Reading the interface of a minibinder against an ASCH domain protein

Target, an ASCH domain-containing protein from Nostocales: METLLISLKRQHCNNIFNGKKTIELRKRCPRFYSTTMGKIFPQFTKIMIYETTIHKIIGTVEAGEIITRFKDEWSEDEISSLCIIKDEIASYQGDRKGVGIKISNPKKFNTPIPIRVMISNFGIRPPQQFKYLDNETTKRLISYGENGLQ

Starting minibinder, 74 residues: VTAAELRDEAAEIARDIRSRLAYFLTGKLPPGVGGSSSVPAALRMSPAQRREFLANLRNHVRDYRETLRQLRAQ

Predicted structure:
């Protein structure tokens, strides 16, 4: 099972781990599948979060349903869960449908993983948008973040 | 953004595009992902679902080409 690695600024990271932000906005939809009812779900169950402000992987969230909206179709509840103002949504996604990934169960690492360790020990760099981590890499990263050694 | 970061991004988008095409044409998903099938996903989709899937794929192709353009400008 793959994991999605994303980069986020401190404010969004804080809002995820304090429970305010329950939808993550992206311009490009990650790999998904559709149900017979037309719902969209990710081809992964975890999102690993790299905080750009401190240059470290700080933890994980669980990924749920994907919703897509044109810039003026987000409900007030969805905008609140995105933790971003309406004008910034419009600026971010433009004329594309924006992609909201529902997120839950945030878990911080005991030992956030510095970028130097990401590169030297794992051979990964922070993504521009997002990237996929294979299951073995994901397990090694989680073990490092929980235990501080690999 | 460095050239190394752009190369990494281009490679990632290309892998993503190939995986989406494999799913669309064969129904196969990575191990452990729900919804995998021996029937091509295209055949299980409504016309609206196919249009949305292909629109998302076009967005990835556009972003791949833009990434390559930026890399060449380095």

The site is rich in positive charge. The binder's first helix lies along target R28, R31, Q128, K131 and Y132, its second helix meets target R28, F32 and R96, and the loop between them reaches target Y33 and Q43. All structures and binding outcomes here are computed predictions, not laboratory measurements. Each mutant carries one replacement in the binder and is compared with the baseline, the best design up to that point.

1. Q: D8, in the first helix, forms a salt bridge with target K131. What does D8W do? A: Predicted binding is reduced. Tryptophan packs against K131 but cannot pair with its charge, which probably accounts for the loss.

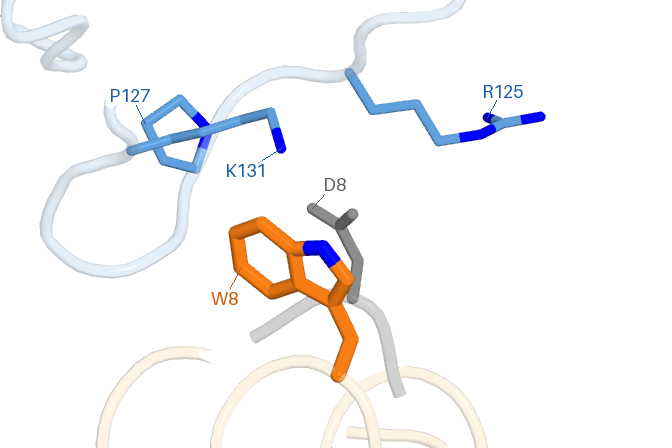
D8W near target R125, P127 and K131, with the old side chain gray, the new one orange and target residues blue. Each close-up shows one of several predicted models, with close polar atoms joined by dashes; a bond that most other predictions lack is treated as absent in the text.

2. Q: D16, in the first helix, has a salt bridge to target R31 and both hydrogen-bonds to and packs against target Y132. How does D16Y fare? A: It scores far below the baseline, and the model cannot place the binder reliably. A bulky ring may not fit this polar spot.

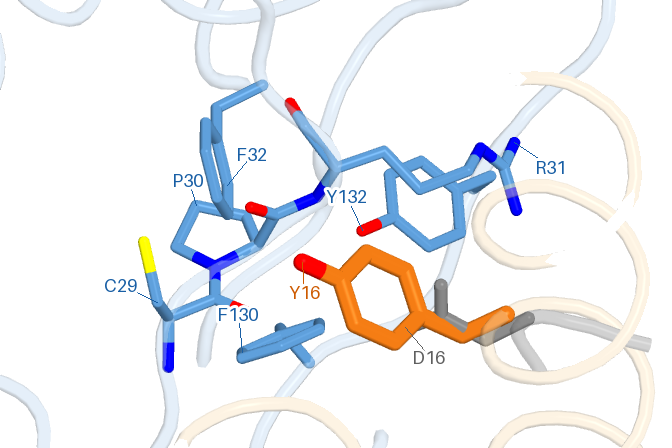
D16Y overlaid on the baseline pose, with target C29, P30, R31, F32, F130 and Y132.

3. Q: Binder R44, in the loop, has no consistent contact with the target. What follows from R44F? A: Predicted binding is essentially unchanged. Phenylalanine only grazes target S34, probably burying too little surface to matter. Binder D16 loses its salt bridge to target R31 at no evident net cost.

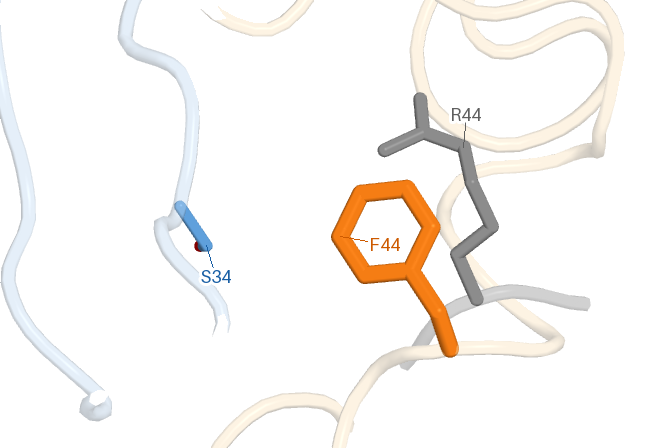
R44F beside target S34.

4. Q: D63, in the second helix, packs against target R28 and forms salt bridges with it and target R96. What is the effect of D63N? A: Predicted binding is greatly reduced, and no dependable pose emerges. Asparagine is nearly the size of aspartate but neutral, so the charge appears to be what holds these arginines.

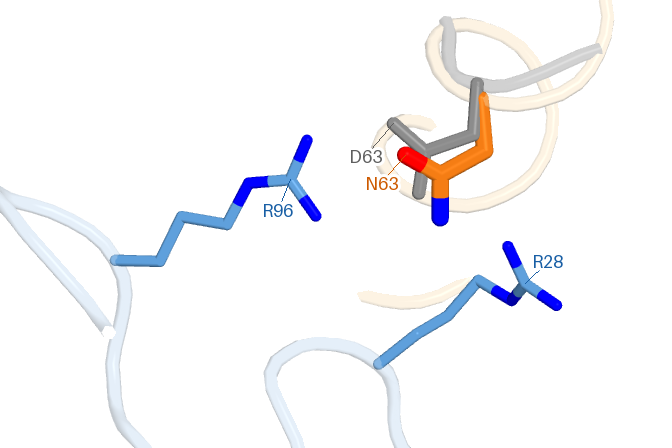
D63N overlaid on the baseline pose, with target R28 and R96.

5. Q: G34, in the binder's loop, lightly brushes target Y33. How does G34E compare? A: Predicted binding is improved, and G34E is carried forward. The glutamate has no lasting target contact. Elsewhere, binder V33 gains packing with target E2 and binder R62 with target R96, while some aromatic packing is lost. The contacts do not explain the gain, though replacing a flexible glycine may steady the loop.

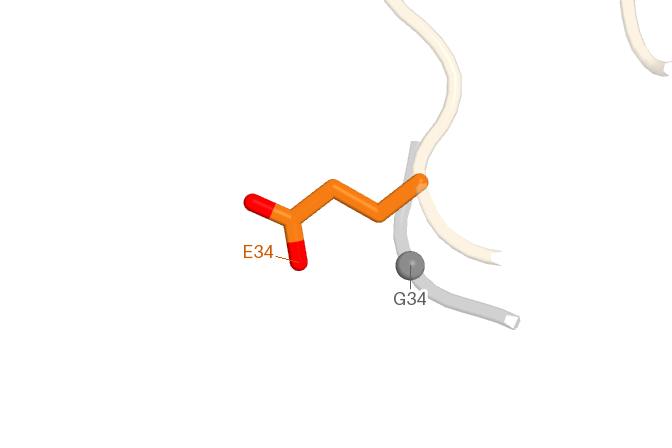
G34E, with the earlier binder overlaid on the new pose and no target residue near enough to draw.

6. Q: E5, early in the first helix, makes only glancing contact with target Q128. What does E5D do? A: This mutant scores above the baseline and replaces it. Aspartate forms a salt bridge with target R125. The charge is the same, so the shorter side chain probably positions it better.

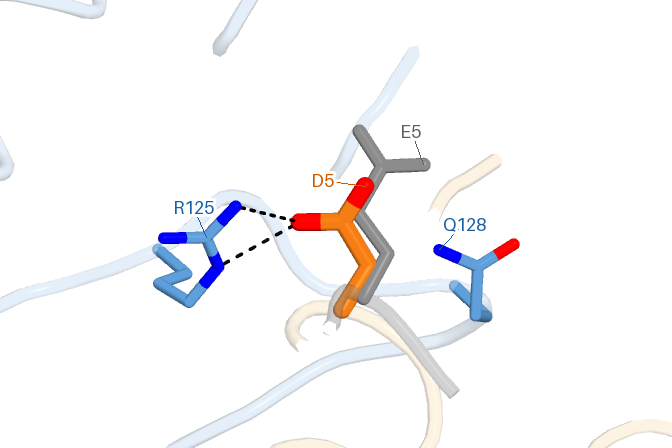
E5D with target R125 and Q128.

7. Q: I13, in the first helix, packs against target R28. What happens with I13L? A: Predicted binding stays about level. Leucine only skims R28, and binder H60 loses its hydrogen bond to that arginine. The exact shape of this hydrophobic side chain seems to matter little.

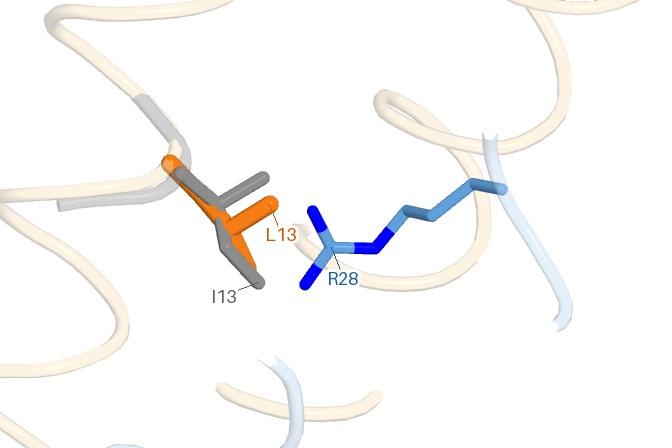
I13L beside target R28.

8. Q: N59, in the second helix, rests against target R96. How does N59F fare? A: Predicted binding is sharply reduced. Phenylalanine packs against target R28 as well as R96, but binder I13 loses its packing on R28. The ring may crowd the arginines that binder D63 pairs with.

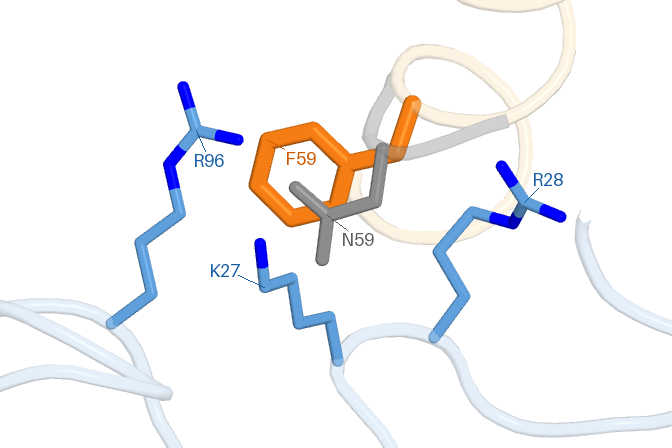
N59F with target K27, R28 and R96.

9. Q: H60, in the second helix, packs against target R28 and hydrogen-bonds to it. What is the result of H60E? A: The mutant scores below the baseline. Glutamate does form a salt bridge with R28, but the histidine's packing is gone, and binder E9 loses its hydrogen bonds to the backbone of target Q128 and Q129. The new charge pair apparently cannot make up for the altered fit.

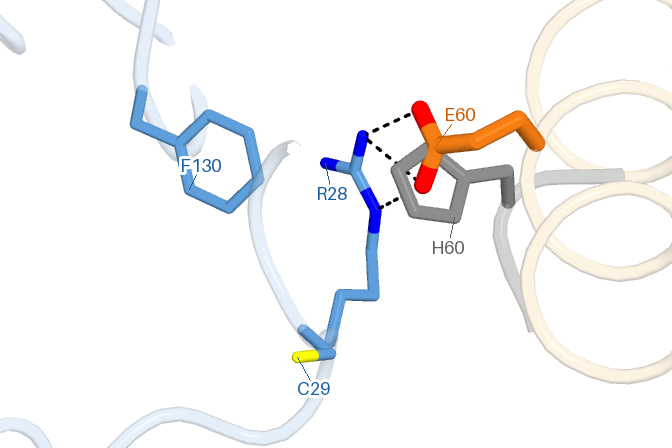
H60E with target R28, C29 and F130.

10. Q: R15, in the first helix, makes no regular contact with the target. What does R15K do? A: Predicted binding is unchanged, or nearly so. Lysine also stays clear of the target, and it keeps the positive charge, so little changes at the interface.

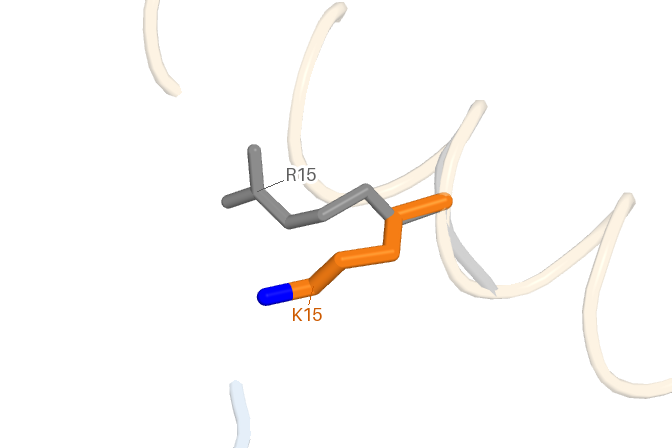
R15K, with no target residue near enough to draw.

11. Q: H60 lies against target R28 and shares a hydrogen bond with it. How does H60W compare? A: It falls far below the baseline in predicted binding. Tryptophan packs against target R28 and F130 and hydrogen-bonds to the backbone of target C29. However, binder V1, D8 and E9 lose contacts around target R125 and Q128, suggesting that the larger ring shifts the first helix. Histidine seems to fit here better than either replacement.

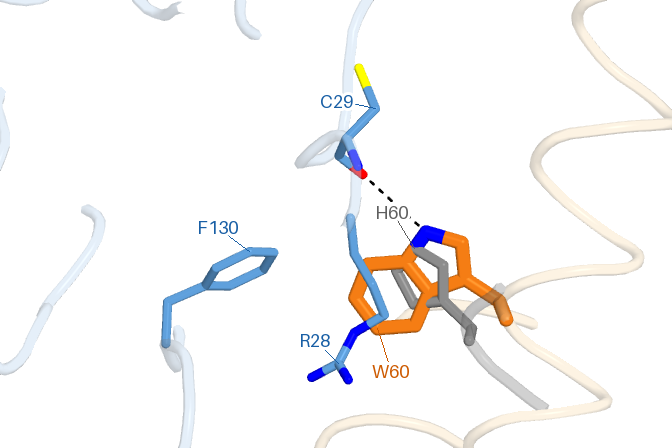
H60W with target R28, C29 and F130.

12. Q: R20, in the first helix, packs against target R31 and hydrogen-bonds to target Y132 and the backbone of target C29. What follows from R20Y? A: Predicted binding holds roughly steady. Tyrosine hydrogen-bonds to the backbone of target C29, P30 and R31 and packs against target R31 and Y33. Binder E12 and H60 lose hydrogen bonds, so gains and losses may cancel.

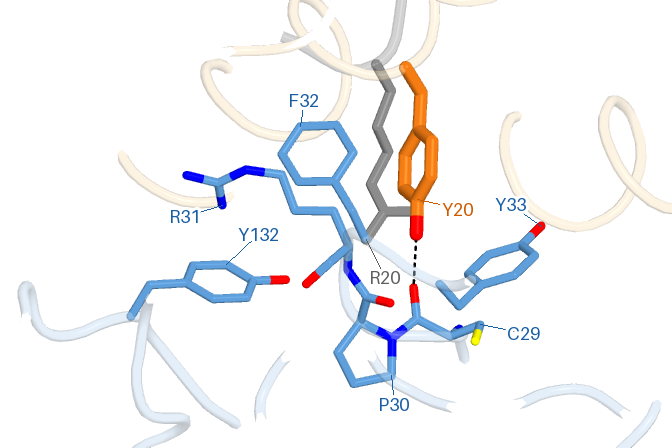
R20Y with target C29, P30, R31, F32, Y33 and Y132.

13. Q: In the current baseline, D16 forms a salt bridge with target R31 and packs against target Y132. What does D16Q do? A: Predicted binding is improved, making this mutant the baseline. Glutamine gives up the salt bridge but hydrogen-bonds to target R28 and the backbone of target F130, and it packs against F130 and Y132. Binder S19 and P30 gain contacts with R31. A slender amide that can both donate and accept hydrogen bonds probably reaches partners that aspartate misses, without the bulk of tyrosine.

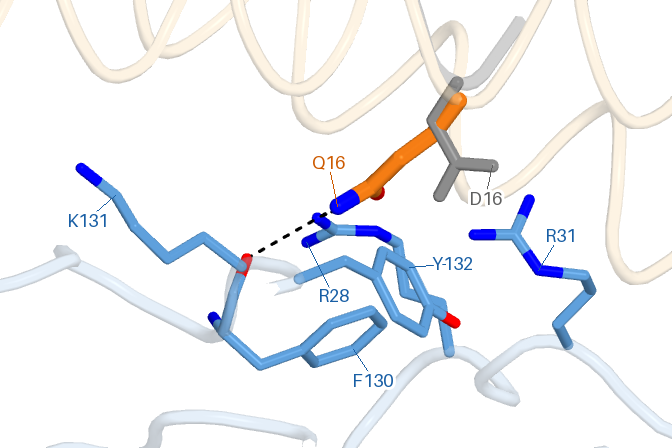
D16Q with target R28, R31, F130, K131 and Y132.

14. Q: E34, in the binder's loop, has no lasting target contact. What is the effect of E34H? A: The mutant scores about level with the baseline. Histidine just brushes target Q43. Since it does as well as glutamate, the earlier gain here probably did not depend on negative charge.

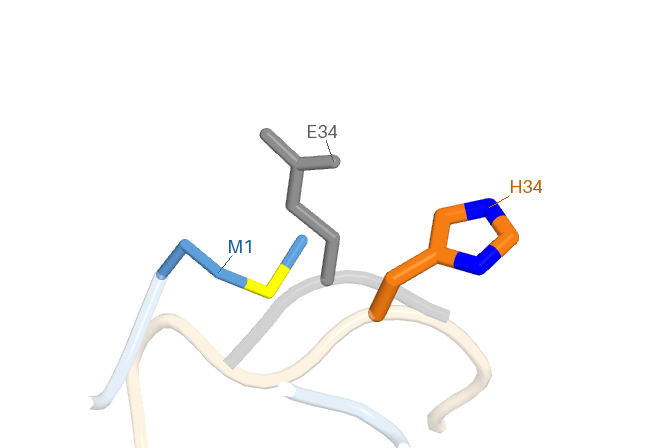
E34H near target M1.

15. Q: N59 packs against target R96. How does N59D fare? A: Predicted binding is effectively unchanged. Aspartate sits at the fringe of target K27, R28 and R96 without forming a salt bridge. Its size, close to that of asparagine, may be why it is tolerated where phenylalanine is not.

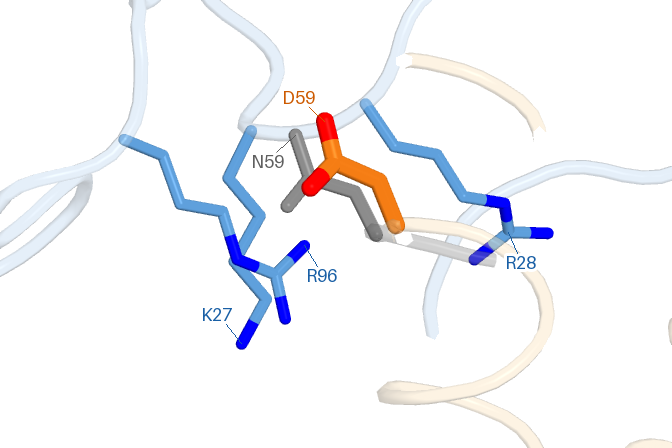
N59D with target K27, R28 and R96.

16. Q: L29, in the binder's loop, packs against target Q43. What happens with L29M? A: Predicted binding is heavily reduced, and the model settles on no trustworthy arrangement. The lone contact does not explain so large an effect. Branched leucine may support the loop in a way that flexible methionine cannot.

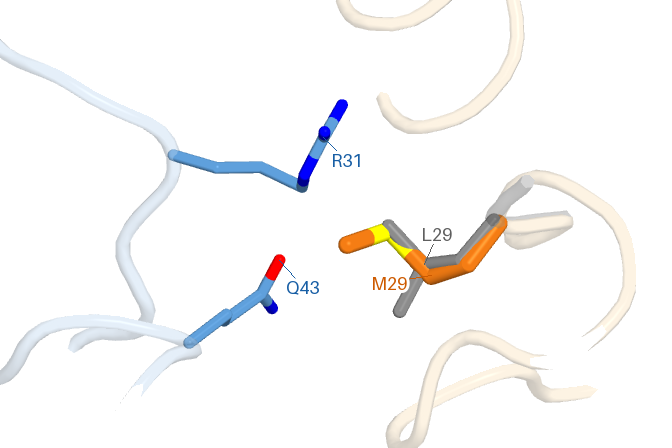
L29M overlaid on the baseline pose, with target R31 and Q43.

17. Q: D63 still packs against target R28 and forms salt bridges with target R28 and R96. What does D63N do now that the baseline includes E5D, D16Q and G34E? A: Once again it scores far below the baseline. The binder adopts a different pose, in which asparagine hydrogen-bonds to target T68. The charge at position 63 seems necessary to hold the original orientation.

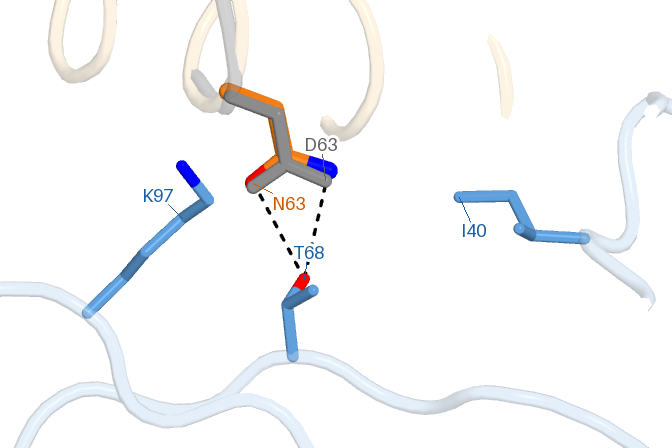
D63N, with the earlier binder overlaid on the new pose, near target I40, T68 and K97.

The best design overall is the mutant from question 13, which combines E5D, D16Q and G34E. Its predicted binding is far above that of the starting design, and its interface is modelled with confidence.

Final sequence: VTAADLRDEAAEIARQIRSRLAYFLTGKLPPGVEGSSSVPAALRMSPAQRREFLANLRNHVRDYRETLRQLRAQ

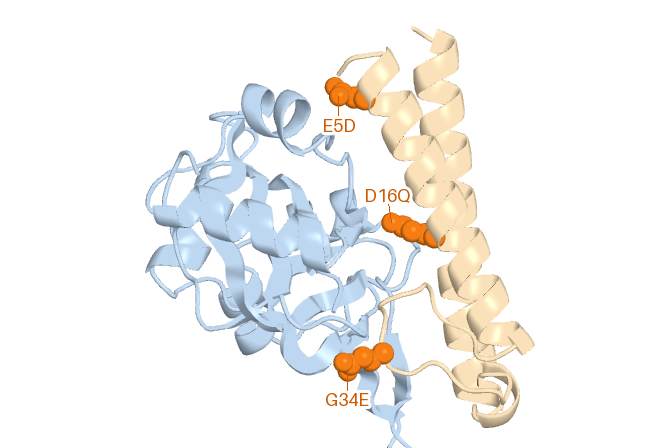
The final complex, with the target pale blue, the binder pale orange and side chains that differ from the start as orange spheres.

For this target, the predictions favor acidic side chains placed where they can pair with basic ones: binder D63 with target R28 and R96, binder D8 with target K131, and binder D5 with target R125. Charge alone is not enough. Binder position 16 does best with glutamine, reaching target R28, F130 and Y132, and position 60 with histidine against R28. In the binder's loop, leucine is preferred to methionine at 29, and glutamate or histidine to glycine at 34.

Binder position 59 suits a small polar residue, while 13, 15, 20 and 44 tolerate the replacements tried. The predictions argue against neutralizing binder D63 and against large aromatic side chains at 8, 16, 59 or 60, even where they add packing.